# Shaping a minibinder against FabZ

A single tryptophan sits beside a tyrosine in the binding site considered here, offering a broad aromatic surface near nonpolar patches and exposed backbone. The target is FabZ, the 3-hydroxyacyl-[acyl-carrier-protein] dehydratase of bacterial fatty acid synthesis.

Target sequence: MSVAHTQTELMENNNPSEISLDQIMRLLPHRPPMLMVERLINVISGESAVGIKTISDEEWYFQGHFPQKPVMPGVMIIEALAQTAATLAMHSINLYDKEHLVYFMGIDEARFRKMVLPGSILHLEVTRTHRRGNVWRFKGVAKVNGEIVAEAIKTAMISDK

Starting minibinder, 78 residues: GEVSIEELKISEEEKKILKSLPDYDFFPKGKKPTKEEIFLRLLLIFLLTKESMIKNGQIEELKIEIIQMKELAKIILS

Folding the sequences together gives this model.
Amino acid sequence: MSVAHTQTELMENNNPSEISLDQIMRLLPHRPPMLMVERLINVISGESAVGIKTISDEEWYFQGHFPQKPVMPGVMIIEALAQTAATLAMHSINLYDKEHLVYFMGIDEARFRKMVLPGSILHLEVTRTHRRGNVWRFKGVAKVNGEIVAEAIKTAMISDK
Amino acid sequence: GEVSIEELKISEEEKKILKSLPDYDFFPKGKKPTKEEIFLRLLLIFLLTKESMIKNGQIEELKIEIIQMKELAKIILS
């Protein structure tokens, strides 16, 4: 048994500081148009990560009202934070390619601070504040150009099935 | 141990509602969600954030989010 064989397999399958879109799709059941997060960066397993979402003028939720001033709905920002947190949690407990259930247990301390416009790049910072068994709690902070645009605390239970 | 729904800081009526709702964080893998599933998930998020915004004094922001939710309904359910 050579170390080279083991190292090759780890190198081909491992970039621990990032989670690609392909990996996100192996962790989350979400698909377009609901799947929003493009990748995670600065990943610290079990602790924190930053999701990235480019906000183009082609986003489906910009259709219709206020054509002179399209603004990203706050619920879409919260959904993006939730997807980032769920990705981190499932990555942290190695739920790739597995069926699982996520029970949406709560959102607390939600605050919207600035409008998000087309052309923005959302940085979706999530930090685990609590974990007990299958229940995870995250603080989520969405930023554009380093400025906080929204924040919330999300609690969820992740279960096999 | 595990943390139960009862240990969360929500009212007893909210706990009953949450337990009765479908799990909208779970979509069939590789399938496009229905218009109804998308709308119900976003409506749930809105309802859960509304109380925080009121408590935080974010009344003007809440007015904007109400308008945005109405527009989402038009887009999704059209």

All structures and binding effects here are computed, not measured. Each variant makes one or two swaps in the template, the best binder design so far, and is compared with it.

## The binder's long loop and central helix

Lys29Arg changes a loop residue that only grazes target Pro29 and Asp97. With this swap, binding is expected to increase relative to the starting template. The arginine is also in light contact, with target Pro29, Glu99 and His100, while binder Thr49 shifts from target Ile107 and Ala110 to Phe112. These contacts do not clearly explain the gain. Arg29 is carried forward.

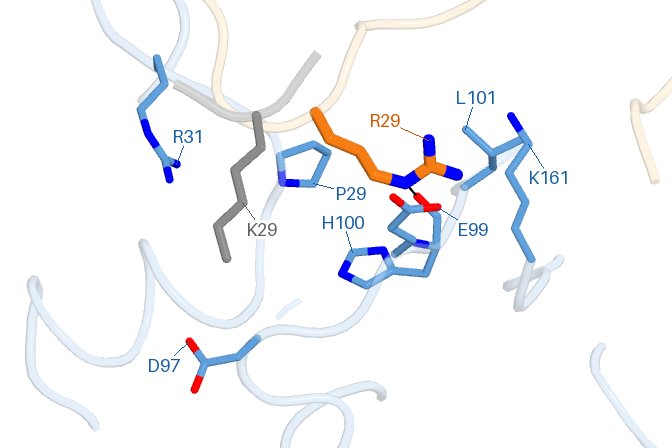
Lys29Arg near target Pro29, Asp97, Glu99 and His100, with the old side chain gray, the new one orange and target residues blue. Dashes in these pictures mark polar contacts in a single prediction; the discussion ignores those that don't recur across predictions.

Glu2Leu and Ile45Val come together. Glu2 has no steady partner, whereas Ile45, in the central helix, rests on target Val75, Ile78, Glu79 and Phe104. Predicted recognition equals that of the template, which stays. Leu2 reaches target Gly106, Ile107 and Thr155, and the smaller Val45 keeps only Val75 and Ile78. A gain may offset a loss, or neither may matter much.

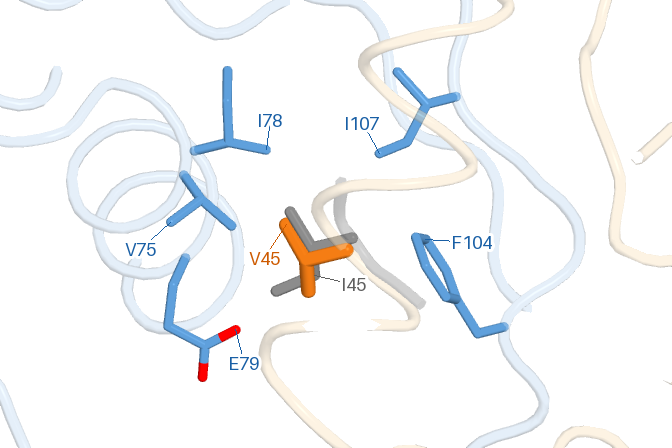
Ile45Val beside target Val75, Ile78, Glu79 and Phe104.

The next variant pairs Lys31Trp with Asn56Glu. Lys31 brushes target Arg111's distant counterpart Arg31, while Asn56 lies against target Glu109 and Arg111 and hydrogen-bonds to the Ala110 backbone. Should both swaps be adopted, the target is predicted to be held equally tightly. Trp31 finds no stable contact. Glu56 trades the Ala110 bond for a salt bridge and a backbone hydrogen bond with Arg111, apparently an even exchange. Neither swap is kept.

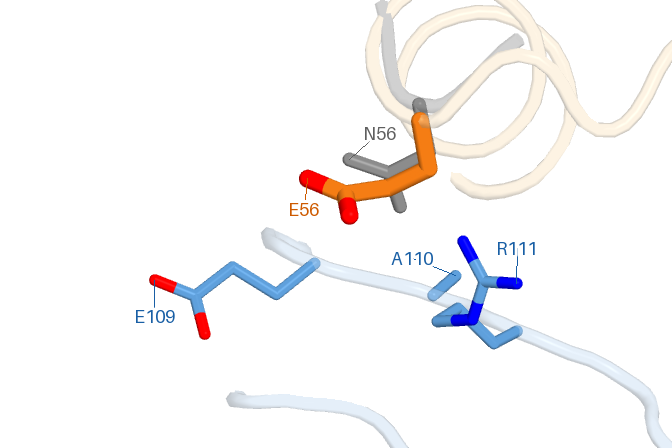
Asn56Glu beside target Glu109, Ala110 and Arg111.

Phe27Leu removes a loop ring that lies on target His30 and Met34. With leucine installed, the design is expected to prove an equivalent binder. Leu27 makes no steady contact, which suggests that the ring's packing contributes little. The template is unchanged.

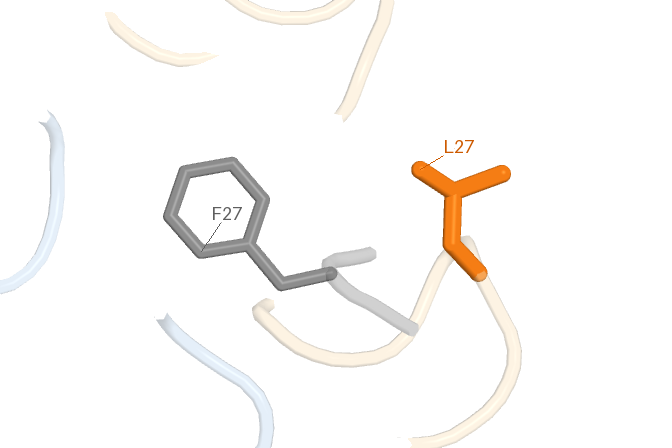
Phe27Leu, with the old binder laid onto the new pose and no target residue close enough to draw.

## Around target Gly74 and Arg111

Gly30Glu accompanies Gln68Thr. Gly30 skims target Pro29 and Arg31. Gln68, in the binder's last helix, contacts target His65, Phe66 and Pro73 and hydrogen-bonds to His65 and the Gly74 backbone. The pair makes modelled binding far worse and is dropped. Glu30 has no steady partner, and Thr68 keeps His65 and Pro73 but loses Phe66 and Gly74. The loop may need glycine's flexibility, or the helix may tolerate branched threonine poorly; this variant cannot separate the two.

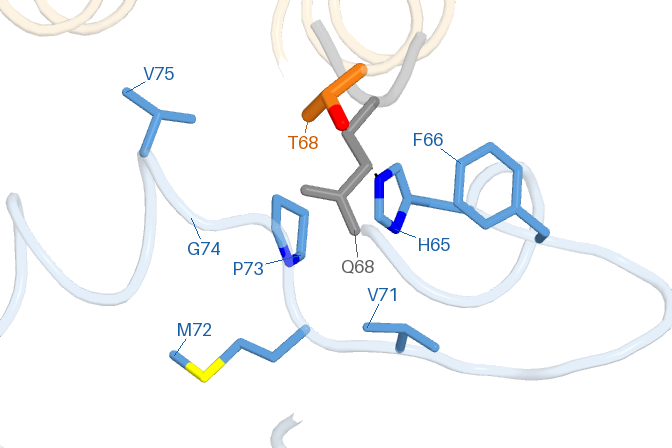
Gln68Thr among target His65, Phe66, Pro73 and Gly74.

Gly1Leu alters the binder's unengaged first residue, and Gln58Ser shortens a side chain that leans on target Arg111 and bonds to the Phe112 backbone. The predicted interaction is unaffected, so the template stands. Leu1 grazes target Tyr103 and Ser159, Ser58 hydrogen-bonds to Arg111, and binder Lys9 gains a salt bridge with target Asp108. The new polar contacts may compensate for the old.

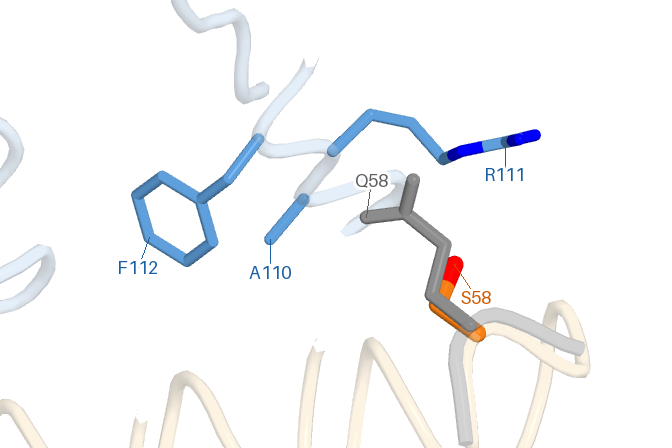
Gln58Ser beside target Ala110, Arg111 and Phe112.

Asn56His comes with Glu65Lys. Asn56 engages target Glu109, Ala110 and Arg111, while Glu65 hydrogen-bonds to the target's Gly74 backbone and rests on Phe112. Once both swaps are made, binding is expected to decrease. His56 retains only Glu109, Lys65 touches Gly74 and Phe112 without the hydrogen bond, and binder Gln58 loses its bond to Phe112. A weaker hold on the target backbone is a plausible cause, though neither swap can be singled out. Both are discarded.

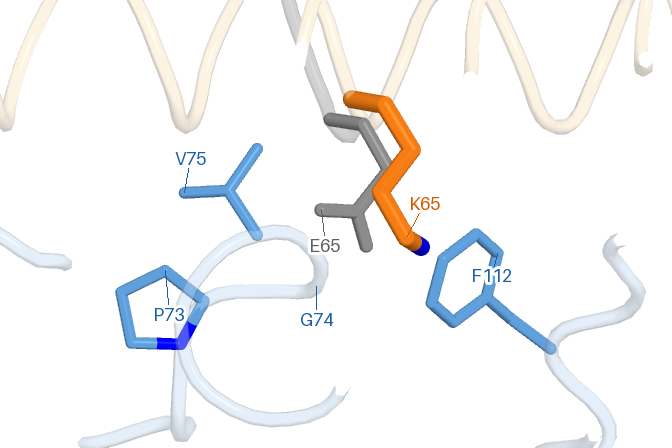
Glu65Lys near target Pro73, Gly74, Val75 and Phe112.

## The nonpolar patches and their polar neighbors

Pro33His is combined with Ile45Met. Binder Pro33 sits on the target's own Pro33 and Met34, and Ile45 covers target Val75, Ile78, Glu79 and Phe104. In this variant, computed recognition matches that of the template, which is retained. His33 still meets Met34, and Met45 meets Ile78 and Phe104. Partial coverage of both patches seems sufficient here.

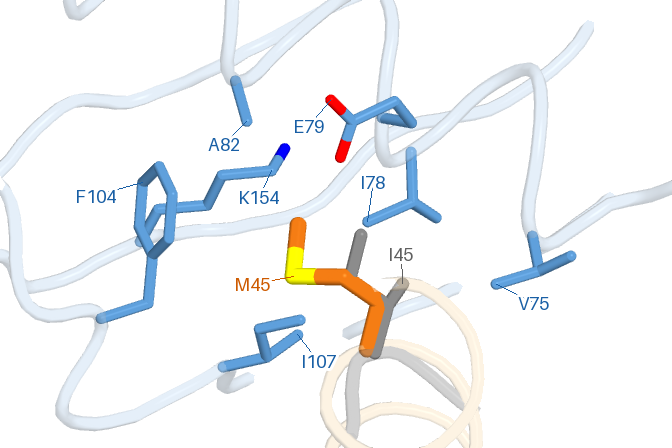
Ile45Met among target Val75, Ile78, Glu79 and Phe104.

Pro33Phe replaces the same proline, while Ile75Ala trims a helix residue lying against target Trp60 and Tyr61. Should these swaps be adopted, the target is predicted to be held far more weakly. Phe33 has no lasting contact, and Ala75 merely brushes target Gln63. The loss of nonpolar packing at two separate places probably explains the drop, in unknown proportions. The template stays.

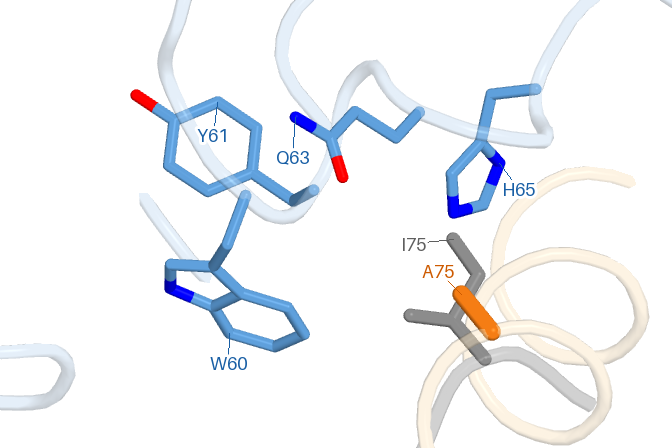
Ile75Ala near target Trp60, Tyr61 and Gln63.

Arg29Lys restores the original lysine where arginine grazes target Pro29, Glu99 and His100, and Glu65Gln neutralizes the side chain bonded to target Gly74. With both installed, the design is expected to be an equivalent binder, and it is not adopted. Lys29 rests on target Pro29 and bonds to the Arg26 backbone. Gln65 preserves the Gly74 bond and Phe112 contact, suggesting that hydrogen bonding matters more here than negative charge.

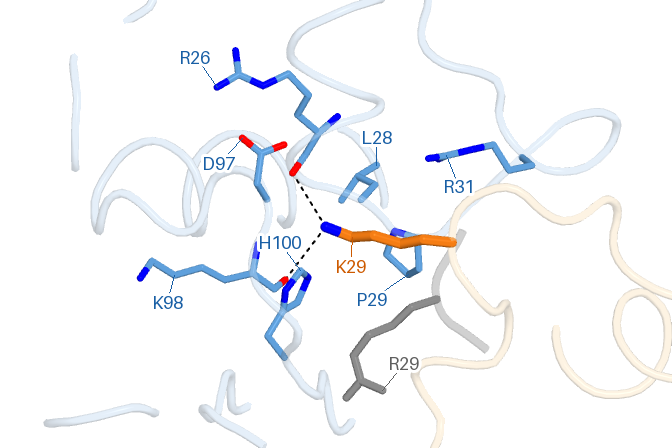
Arg29Lys near target Arg26, Pro29 and His100.

Phe26Leu changes a loop residue with no steady contact, and Leu42Phe enlarges one nestled against target Met34, Trp60 and Met76. Together they leave the design binding no differently in the prediction. Leu26 remains unengaged. Phe42 adds target Val75 and Glu79, but packing on target Pro33 and Pro73 thins elsewhere, so the extra bulk may simply redistribute contact. Neither swap is kept.

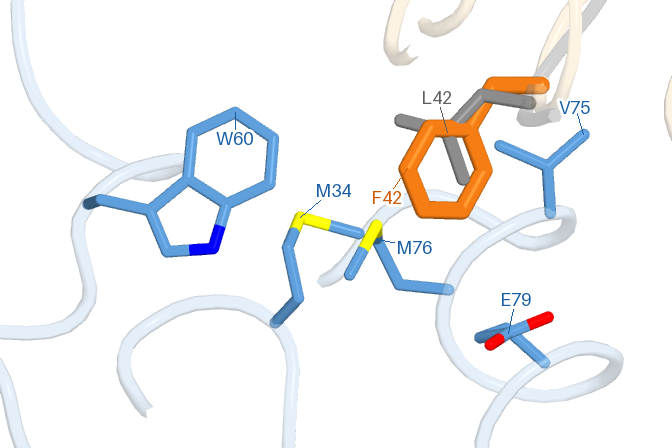
Leu42Phe among target Met34, Trp60, Val75, Met76 and Glu79.

Glu65Arg, on its own, replaces the glutamate that bonds to target Gly74 and leans on Phe112. The modelled interaction suffers greatly, and Glu65 stays. Arginine touches both residues but makes no hydrogen bond to Gly74. Glutamate and glutamine side chains can accept a bond from a backbone NH, whereas arginine and lysine cannot. That difference likely underlies the loss, although positive charge may also contribute.

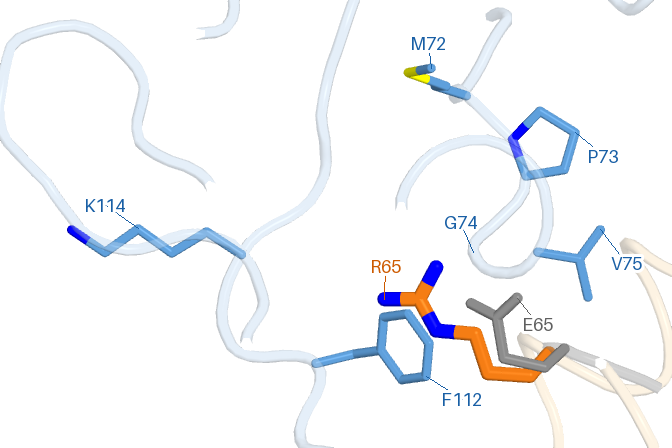
Glu65Arg near target Gly74, Phe112 and Lys114.

Pro33Glu, also alone, puts an acid where the binder's proline meets target Pro33 and Met34. Binding is expected to decrease relative to the template. Glu33 scarcely reaches Met34, presumably because a charged group suits this nonpolar patch poorly. Proline may also help to hold the loop in shape, and it is retained.

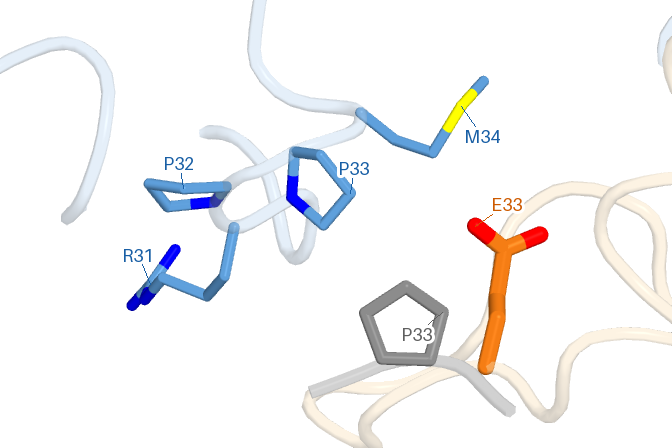
Pro33Glu beside target Arg31, Pro32, Pro33 and Met34.

## From target Phe104 to Phe112

Leu44Asp is paired with Gln68Asn. Leu44 lightly touches target Phe104, and Gln68 engages target His65, Phe66, Pro73 and Gly74. In this variant, predicted recognition is improved over the template. Asp44 still only grazes Phe104, and Asn68 keeps just Pro73. Elsewhere, however, binder Asp23 forms a backbone-to-backbone hydrogen bond with Phe104, and binder Tyr24 settles on target Leu101 and Tyr103. The benefit may therefore be indirect, arising as the loop docks along this strand. Both swaps enter the template, and neither can claim sole credit.

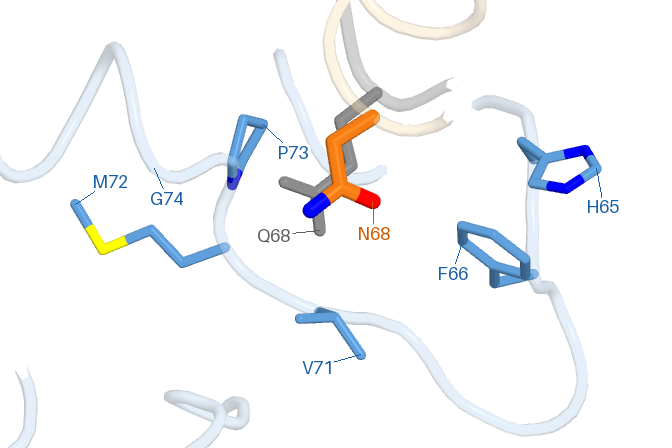
Gln68Asn among target His65, Phe66, Pro73 and Gly74.

Asp23Lys reverses the charge of the residue now paired with target Phe104, and Ile45Thr shrinks the one lying on target Val75, Ile78 and Glu79. Should both be adopted, the target is expected to be held more tightly. Lys23 keeps the backbone bond, Thr45 keeps Val75 and Ile78, and binder Leu42 takes up Glu79. A smaller, more polar residue may sit better near that glutamate, but the contacts offer no firm explanation. This variant becomes the template.

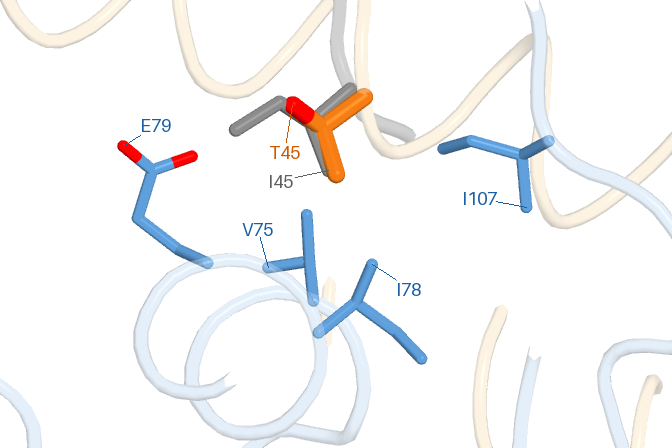
Ile45Thr beside target Val75, Ile78 and Glu79.

Lys23Glu and Glu65Gln alter residues bonded to the target backbone at Phe104 and Gly74, respectively. With these installed, the design is predicted to prove a far inferior binder. Gln65 keeps its contacts, but Glu23 loses its bond and only skims target Val102. Binder Asp25 also loses its backbone pairing with Val102 and its contact with Phe104. Since Glu65Gln is tolerated in an earlier pairing, release of the loop is the likelier cause, though it is not isolated. The template stands.

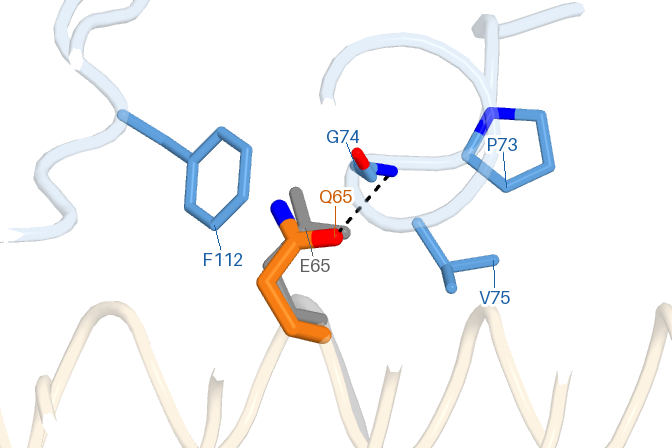
Glu65Gln near target Pro73, Gly74, Val75 and Phe112.

Gln58Tyr comes with Met69Asn. Gln58 lies against target Arg111 and bonds to the Phe112 backbone, while Met69 just reaches target Val75. The swaps make computed binding far worse, and neither is kept. No reliable bound arrangement emerges, so the new contacts are unknown. Tyrosine might crowd the target backbone, or asparagine might unsettle the binder's last helix, but both ideas are conjecture.

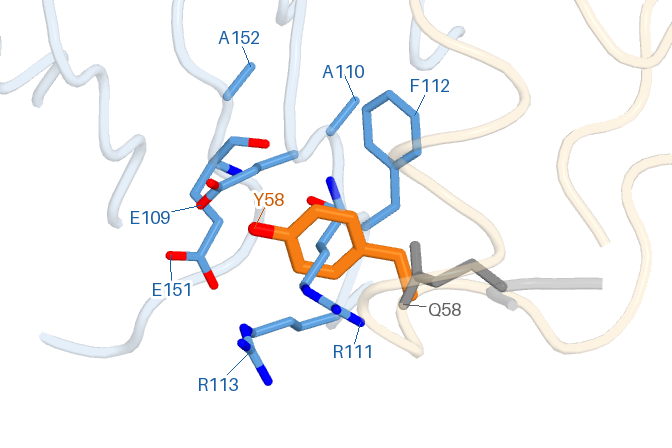
Gln58Tyr, with the variant laid onto the earlier design's pose, near target Ala110, Arg111 and Phe112.

## The complete interface

The best design carries Asp23Lys, Lys29Arg, Leu44Asp, Ile45Thr and Gln68Asn. It is predicted to bind far better than the starting design, and its interface is modelled with confidence.

Final sequence: GEVSIEELKISEEEKKILKSLPKYDFFPRGKKPTKEEIFLRLLDTFLLTKESMIKNGQIEELKIEIINMKELAKIILS

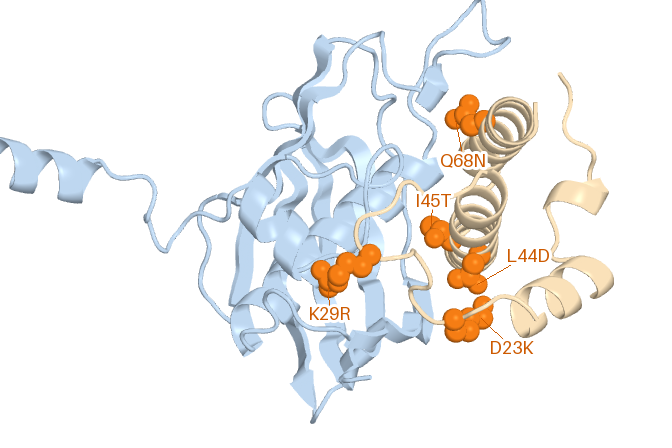
The final complex, with the target pale blue, the binder pale orange and side chains that differ from the start as orange spheres.

## What FabZ wants from a binder

The predictions favor hydrogen bonds to exposed target backbone. Binder residues 23 and 25 pair with target Phe104 and Val102, with Tyr24 lying on target Tyr103, and nearby Arg29 bonds to target Lys98 and His100. The binder's polar Ser52, Asn56 and Gln58 follow the target backbone from Glu109 to Phe112. Binder position 65 does best with a hydrogen-bond acceptor, such as glutamate, facing target Gly74.

The favored design also covers the nonpolar patches. Binder Pro33 and Ile38 sit on target Pro33 and Met34, binder Leu42 on target Val75 and Met76, and binder Leu72, Ile75 and Ile76 around target Trp60. Threonine suffices at binder position 45, and extra bulk at 42 brings no evident gain.

The predictions argue most directly against a basic side chain at binder position 65 and glutamate at 33. Lys23Glu, Gly30Glu, Pro33Phe, Asn56His, Gln58Tyr, Gln68Thr, Met69Asn and Ile75Ala also warrant caution, although each accompanies weaker predicted binding only as half of a pair.